The target is a DUF4160 domain-containing protein from Cytophagales.

Target sequence: MPKFLELYGWRFFAVMYDLVNEPFHIHVTDKGKKECKYWVTPTGSCQLAFNRGFSRYELRKIEKAIATHLSSIINQYQTYCHENGIKPNYKTLD

Starting binder sequence: SASEADRRLYRELLRRHDEAKAEYKKQQQAYYRLYQQKKGRLSPAKQQRYQRIAANYNAYMEEIQRQLNAIAARNPDDDLTEDQILALLGLNN

Here is the predicted structure of the unmutated complex.
Amino acid sequence: MPKFLELYGWRFFAVMYDLVNEPFHIHVTDKGKKECKYWVTPTGSCQLAFNRGFSRYELRKIEKAIATHLSSIINQYQTYCHENGIKPNYKTLD
Amino acid sequence: SASEADRRLYRELLRRHDEAKAEYKKQQQAYYRLYQQKKGRLSPAKQQRYQRIAANYNAYMEEIQRQLNAIAARNPDDDLTEDQILALLGLNN
């Protein structure tokens, strides 16, 4: 699985078999019991899809990290799409 | 303190979350294996079926998350972890 970054001891990554059928999203794990999933768009919008174990404060830190690294994250996703013949796809967010 | 209904709902939502995720993961791994084997040349009907499965799963998980957020809003302490919420609700060992 491609890793986007590690920060605060958390891994921000993609699950390749999800992205064949789903809009772009990021998983984050503390490498233990905590994990979450965010929908992410190239304009910088993100929306929590689910959370298992992260506090509200921790989720705010995750969102800030995604925003800070957005260009690199989107570029990696688009490269994956081109290499695998997938049209980049993003969730419409409110 | 959290109500008995809130404790029951939170536990049920976590159970539904874990169950749905495990089932979906099996389906996605099987589909991804097929997608790789066929080099992406799956029938439109099969692609649409798996896209519907993914959309339904994500809508279900987002609804679970909305309900978990509503329970958390009734407990206004910032920075509560899942373990702390479970303790507040009387659901930990």
């Amino acid at each position: 699985m491609p890793k986007f970054l590690e920060l605060y001891g958390w891994r921000f990554f993609a699950v390749m078999y999800d992205l064949v059928n789903e809009p772009f999203h990021i998983h984050v794990t503390d490498k233990g019991k905590k994990e979450c999933k965010y929908w992410v768009t190239p304009t910088g919008s993100c929306q929590l899809a689910f959370n298992r174990g992260f506090s509200r404060y921790e989720l705010r830190k995750i969102e800030k990290a995604i925003a800070t690294h957005l260009s690199s994250i989107i570029n990696q996703y688009q490269t994956y799409c081109h290499e695998n013949g997938i049209k980049p796809n993003y969730k419409t967010l409110d | 303190s959290a109500s008995e209904a809130d404790r029951r709902l939170y536990r049920e939502l976590l159970r539904r979350h874990d169950e749905a995720k495990a089932e979906y993961k099996k389906q996605q791994q099987a589909y991804y294996r097929l997608y790789q084997q066929k080099k992406g040349r799956l029938s439109p009907a099969k692609q649409q079926r798996y896209q519907r499965i993914a959309a339904n799963y994500n809508a279900y998980m987002e609804e679970i998350q909305r309900q978990l957020n509503a329970i958390a809003a009734r407990n206004p302490d910032d920075d509560l972890t899942e373990d702390q919420i479970l303790a507040l609700l009387g659901l930990n060992n």

All structures and outcomes here come from computation, not from measurement in an assay.

Predicted binding after Q28A is far better than that of the starting design. In binder helix 1, Gln28 lies against target Tyr17 and hydrogen-bonds to its backbone and to target Asn21. Ala28 keeps only the packing, while binder Tyr32 gains contact with target Met16. A small side chain may let the helix settle more snugly, outweighing the lost bonds. This mutant becomes the running best.

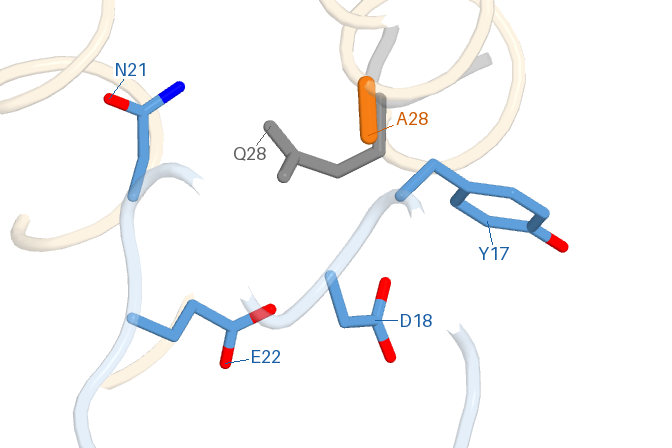
Q28A beside target Tyr17, Asp18, Asn21 and Glu22, with the old side chain gray, the new one orange and target residues blue. Only one of the repeated predictions is pictured each time, with dashes for its possible hydrogen bonds; some don't hold up in repeat predictions, and the text doesn't count them.

With L14N added, the binder is expected to bind the target more readily. Leucine and asparagine both rest against target Arg52 from helix 1, but a polar amide may be the better neighbor for that charged group. Elsewhere, binder Asp79 gains a salt bridge to target Arg56, and binder Glu62 loses its bridge to target Lys91. The mutation is carried forward.

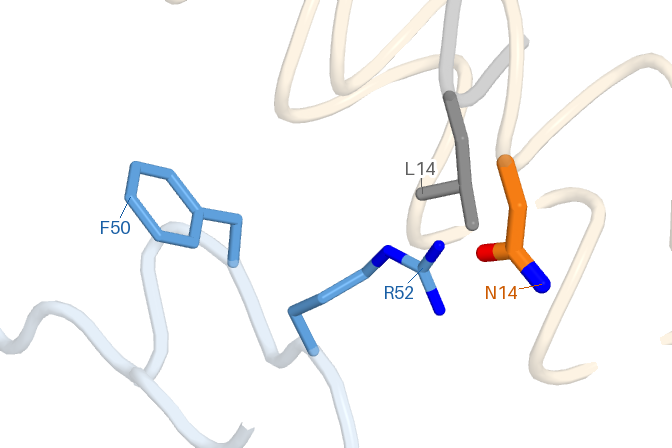
L14N with target Phe50 and Arg52.

It would seem that A28I, Y31H and Q65W together leave predicted affinity far lower. Binder Ile28 still meets target Tyr17, but His31 loses the tyrosine's packing against target Val20 and Asn21. In helix 2, Trp65 lies against target Lys37, Ala49 and Phe50 without the glutamine's hydrogen bond to the target Asn51 backbone. The binder shifts, perhaps to fit the added bulk, and its Tyr24 leaves target Glu22. None of the mutations is kept.

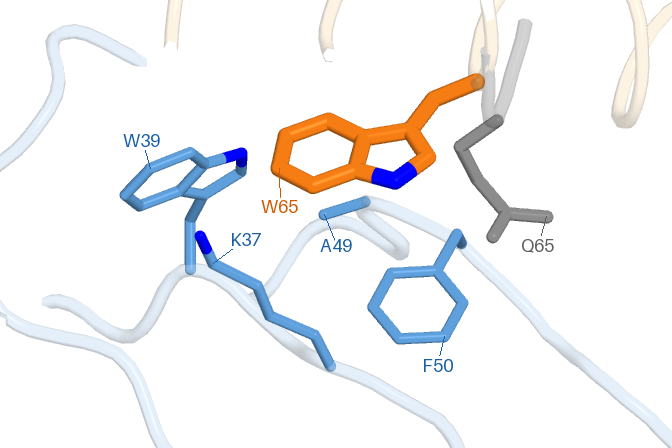
Q65W with target Lys37, Trp39, Ala49 and Phe50, the old binder overlaid on the new pose.

Modelled binding after Y50N, A54H and D79Q is much worse than that of the running best. In binder helix 2, Asn50 and His54 turn glancing contacts into hydrogen bonds with target Asn21 and Glu22, respectively. However, binder Tyr31 and Tyr24 stop packing against those same residues, and Gln79 in the binder loop loses the salt bridge to target Arg56. The histidine may crowd the tyrosines, though its effect is not isolated.

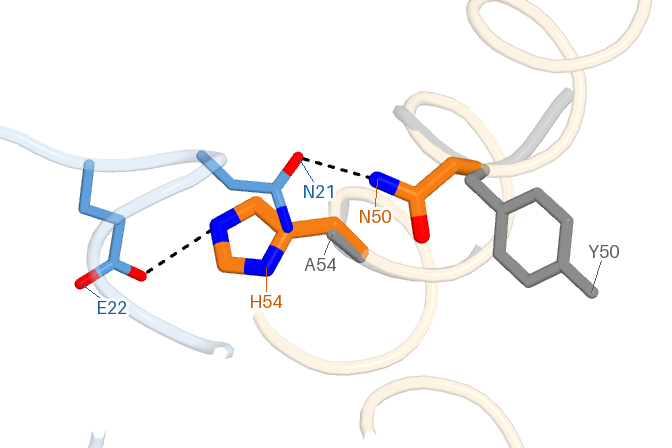
A54H and Y50N with target Asn21 and Glu22, the old binder overlaid on the new pose.

Carrying K21Q, the binder is predicted to bind about as before. The salt bridge from Lys21 in helix 1 to target Glu35 becomes a hydrogen bond, which suggests that a neutral polar partner can serve here. Binder Asp79 also loses its bridge to target Arg56 at no evident cost. The running best retains Lys21.

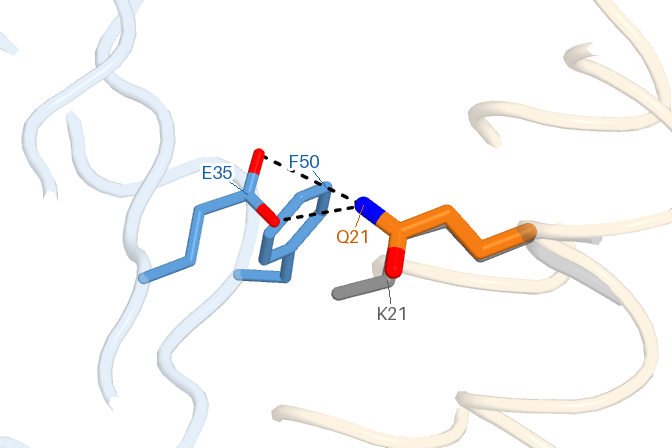
K21Q with target Glu35 and Phe50.

Y32V appears to leave computed affinity much lower. Tyr32 in binder helix 1 covers target Tyr17 and Val20, and valine touches both as well as target Met16, so the local contacts alone do not explain the drop. The binder shifts, however, separating its Glu62 and Gln65 from target Ala49 and Asn51. The large ring may help set the angle at which the helices meet the target.

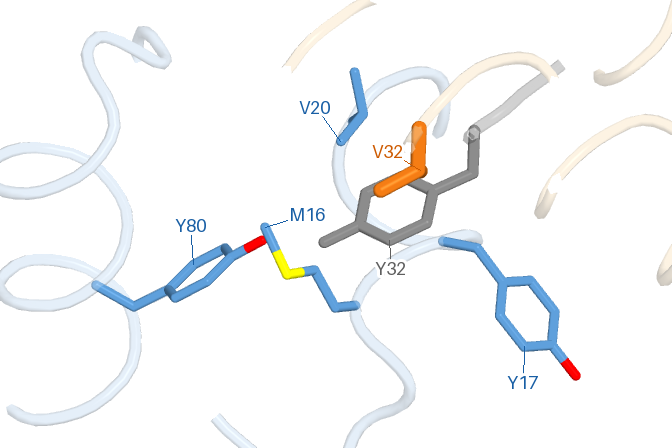
Y32V with target Met16, Tyr17, Val20 and Tyr80.

Predicted binding after Y50N alone is on par with that of the running best, which stays unchanged. Either side chain at this helix 2 position only grazes target Asn21. The earlier loss with Y50N, A54H and D79Q therefore probably stems from the other mutations or from the combination.

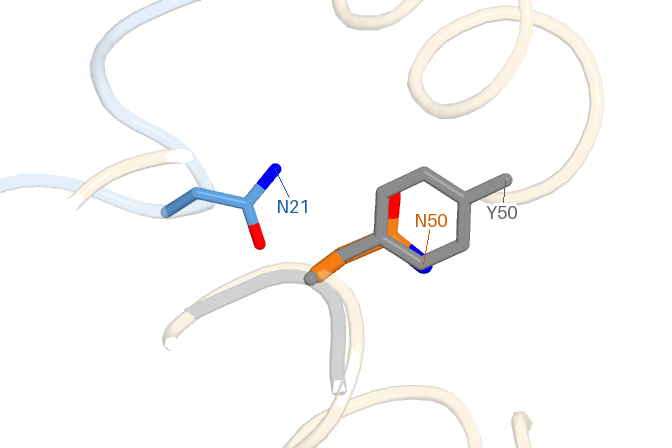
Y50N with target Asn21.

Given Y24S, the binder is expected to bind far less readily. Tyr24 in helix 1 both packs against target Glu22 and hydrogen-bonds to it, whereas serine makes no lasting contact. Serine also has a hydroxyl, but presumably lacks the reach and surface of the ring. Binder Met61 and Gln65 lose packing against target Phe50 and Leu48, and new contacts from binder Asn14 and Tyr35 do not compensate.

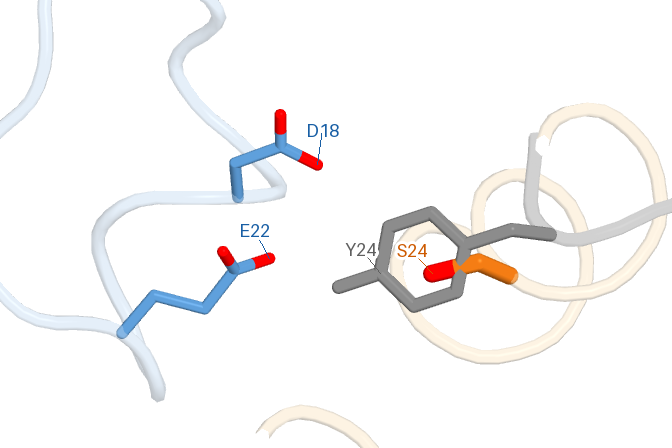
Y24S with target Asp18 and Glu22.

It would seem that Q29Y, D79W and E82H leave modelled affinity far lower. Beforehand, binder Gln29 lies against target Tyr17, binder Asp79 pairs with target Arg56, and Glu82 in binder helix 3 brushes target Lys33 and Gly53. The mutant cannot be placed reliably on the target, so its contacts are unknown. Replacing acids with rings beside a basic surface is one possible cause.

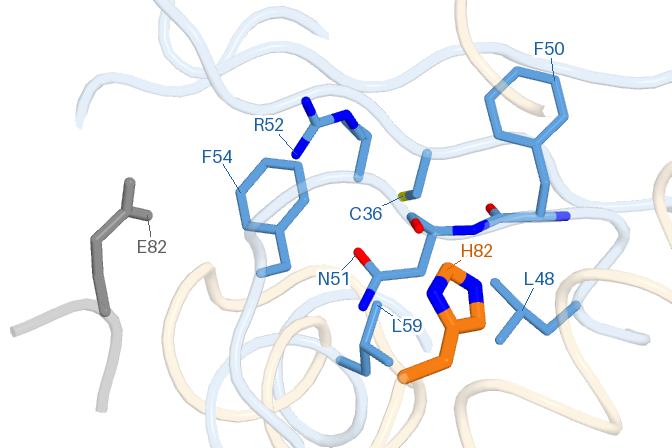
E82H overlaid on the earlier design's pose, with target residues including Phe50, Asn51, Arg52 and Phe54.

Computed binding after Y50N, L68K and N75L is better than that of the running best. Leu68 in binder helix 2 has no stable partner, but lysine can donate a hydrogen bond and reaches the backbone of target Asn51. The binder loop also engages, bonding to target Arg56 through the backbones of Leu75, Asp77 and Asp78 as Asp79 gives up its salt bridge. Binder Asn50 still only skims target Asn21 and makes little difference alone, so the gain probably involves L68K, N75L or both. All three mutations are carried forward.

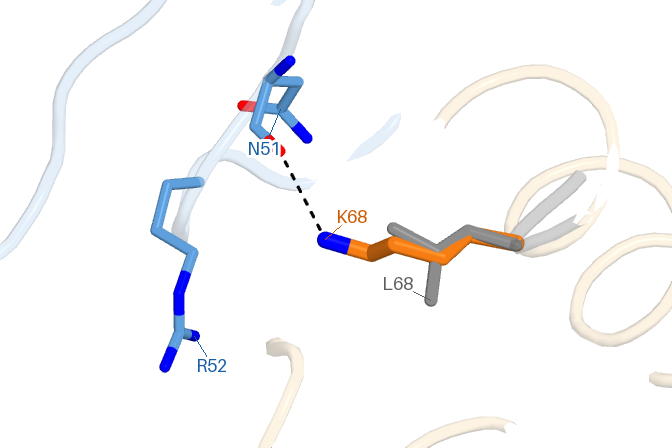
L68K with target Asn51 and Arg52.

With E23R, the binder is predicted to bind much as before. Neither glutamate nor arginine at this helix 1 position holds a contact with the target, which probably explains why reversing the charge matters so little. The mutation is not kept.

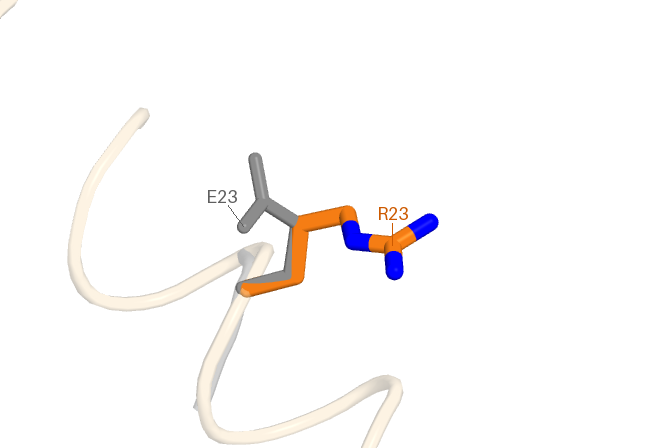
E23R, with no target residue near enough to be drawn.

K25W, K68Y and D79V together seem to leave predicted affinity much lower. In binder helix 1, Trp25 packs against target Val15 instead of Tyr17. Binder Tyr68 lacks the lysine's bond to the target Asn51 backbone, and binder Val79 gives up contacts with target Ser55 and Tyr57. The loop's Leu75 and Asp78 also lose their backbone bonds to target Arg56. More hydrophobic side chains may be poor substitutes at these largely polar contacts, though no single mutation can be blamed.

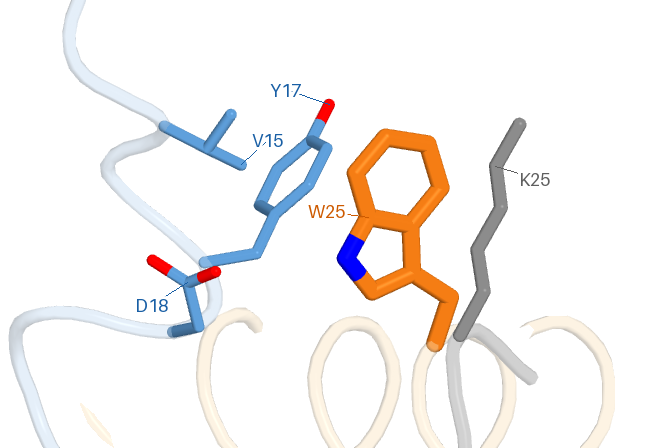
K25W with target Val15, Tyr17 and Asp18.

Modelled binding after K21N, K68N and L75Q is far worse than that of the running best. Binder Asn21 loses target Glu35 and Phe50, binder Asn68 no longer bonds to target Asn51, and binder Gln75 loses the backbone bond to target Arg56. The binder also moves on the target. Asparagine may be too short to replace either lysine, which would fit the tolerance of the longer glutamine at position 21.

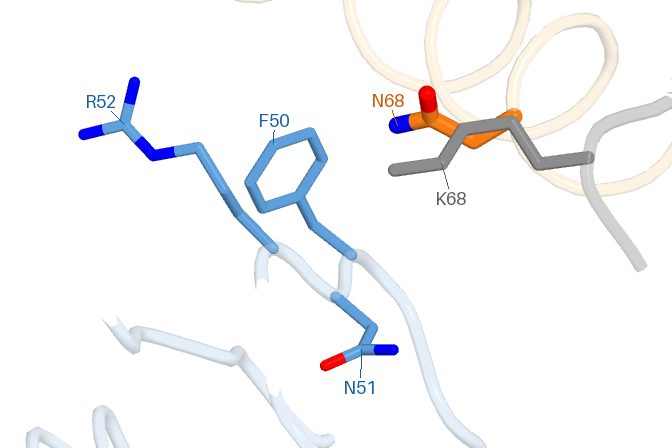
K68N with target Phe50, Asn51 and Arg52.

Bearing A28Q, M61L and E82L, the binder is expected to bind less readily. Binder Gln28 still meets target Tyr17, and Leu61 in helix 2 keeps the methionine's contact with target Phe50. Binder Leu82 loses the glutamate's salt bridge to target Arg52 and its hydrogen bond to the target Gly53 backbone. Both that loss and the reversal of Q28A plausibly contribute.

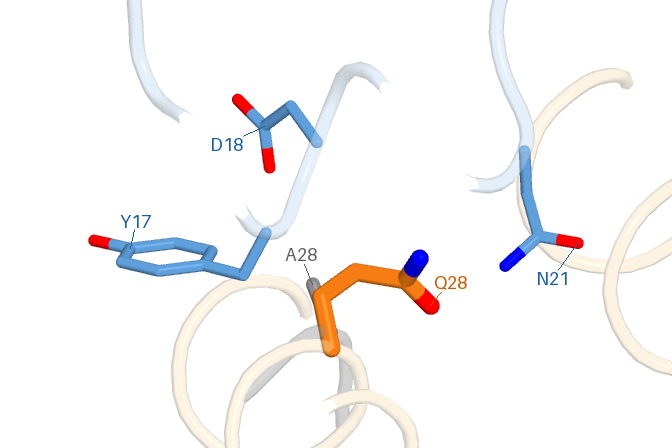
A28Q with target Tyr17, Asp18 and Asn21.

It would seem that K21R leaves computed affinity about where it was. Like lysine, binder Arg21 forms a salt bridge with target Glu35 and lies against target Phe50, consistent with a position that accepts long side chains with a hydrogen-bond donor at the tip. Lys21 stays in the running best.

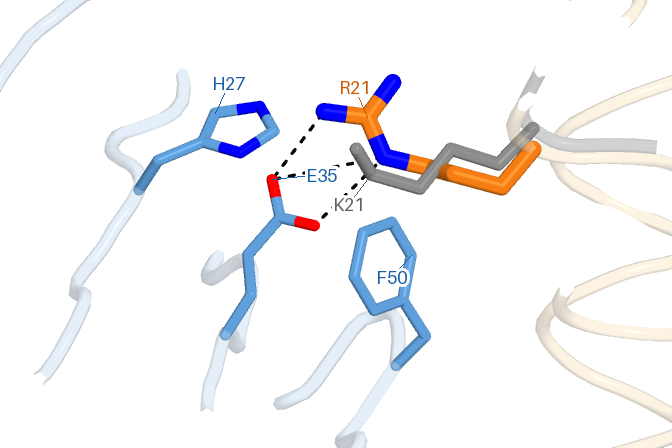
K21R with target His27, Glu35 and Phe50.

Predicted binding after H17N, Q65R and A72F is worse than that of the running best. In helix 1, Asn17 only brushes target Phe50 and Arg52, where the histidine ring packs. In helix 2, Arg65 bonds to the backbone of target Leu48 instead of Asn51 and leaves target Phe50, while Phe72 loses the alanine's faint contact with target Arg56. Binder Glu62 also loses its bond to target Trp39. A looser fit over the target's strands may explain the decline, but the mutations cannot be separated.

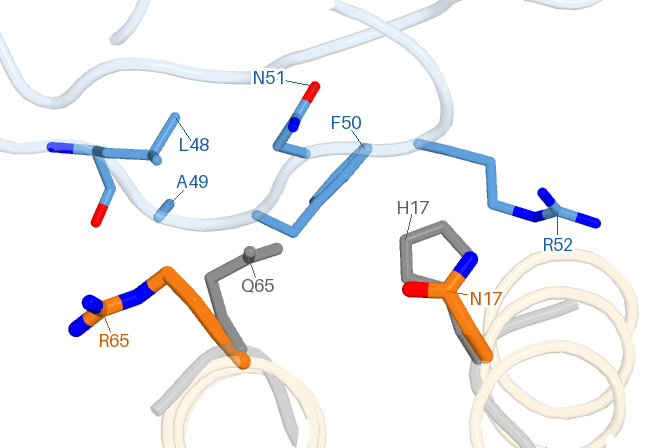
Q65R and H17N with target Leu48, Ala49, Phe50, Asn51 and Arg52.

The best design overall carries L14N, Q28A, Y50N, L68K and N75L. Its interface is modelled with confidence, and it is predicted to bind far better than the start.

Final binder sequence: SASEADRRLYRELNRRHDEAKAEYKKQAQAYYRLYQQKKGRLSPAKQQRNQRIAANYNAYMEEIQRQKNAIAARLPDDDLTEDQILALLGLNN

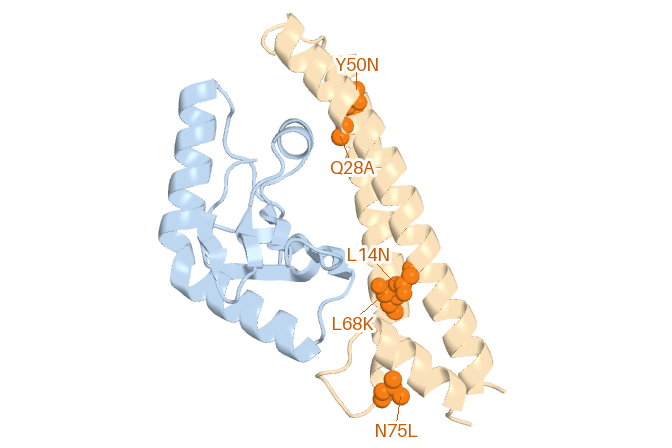
The final complex, with the target pale blue, the binder pale orange and side chains that differ from the start as orange spheres.

The predictions favor a binder whose helix 1 combines a small residue at 28, against target Tyr17, with large aromatic neighbors: Tyr24 reaching target Glu22, and Tyr31 and Tyr32 covering the patch formed by target Met16, Tyr17, Val20 and Asn21. Binder position 21 suits a long polar or basic side chain facing target Glu35, and asparagine is preferred to leucine at 14, beside target Arg52.

Along the target's strands, the favored design sets binder His17, Met61 and Gln65 against target Phe50, with binder Asn58 and Glu62 at target Trp39. Long hydrogen-bond donors at binder positions 65 and 68 reach the target Asn51 backbone. The binder acids Asp18 and Glu82 pair with target Arg52, and the binder loop holds target Arg56 largely through its backbone. Support for these positions is less direct, since it comes from modelled contacts and combined mutations.

Binder positions 23 and 50 tolerate the substitutions tried. The predictions most clearly disfavor shrinking binder Tyr24 or Tyr32 and, more tentatively, adding bulk at 28, 54 or 65, shortening the lysines at 21 and 68, or removing the acids at 79 and 82.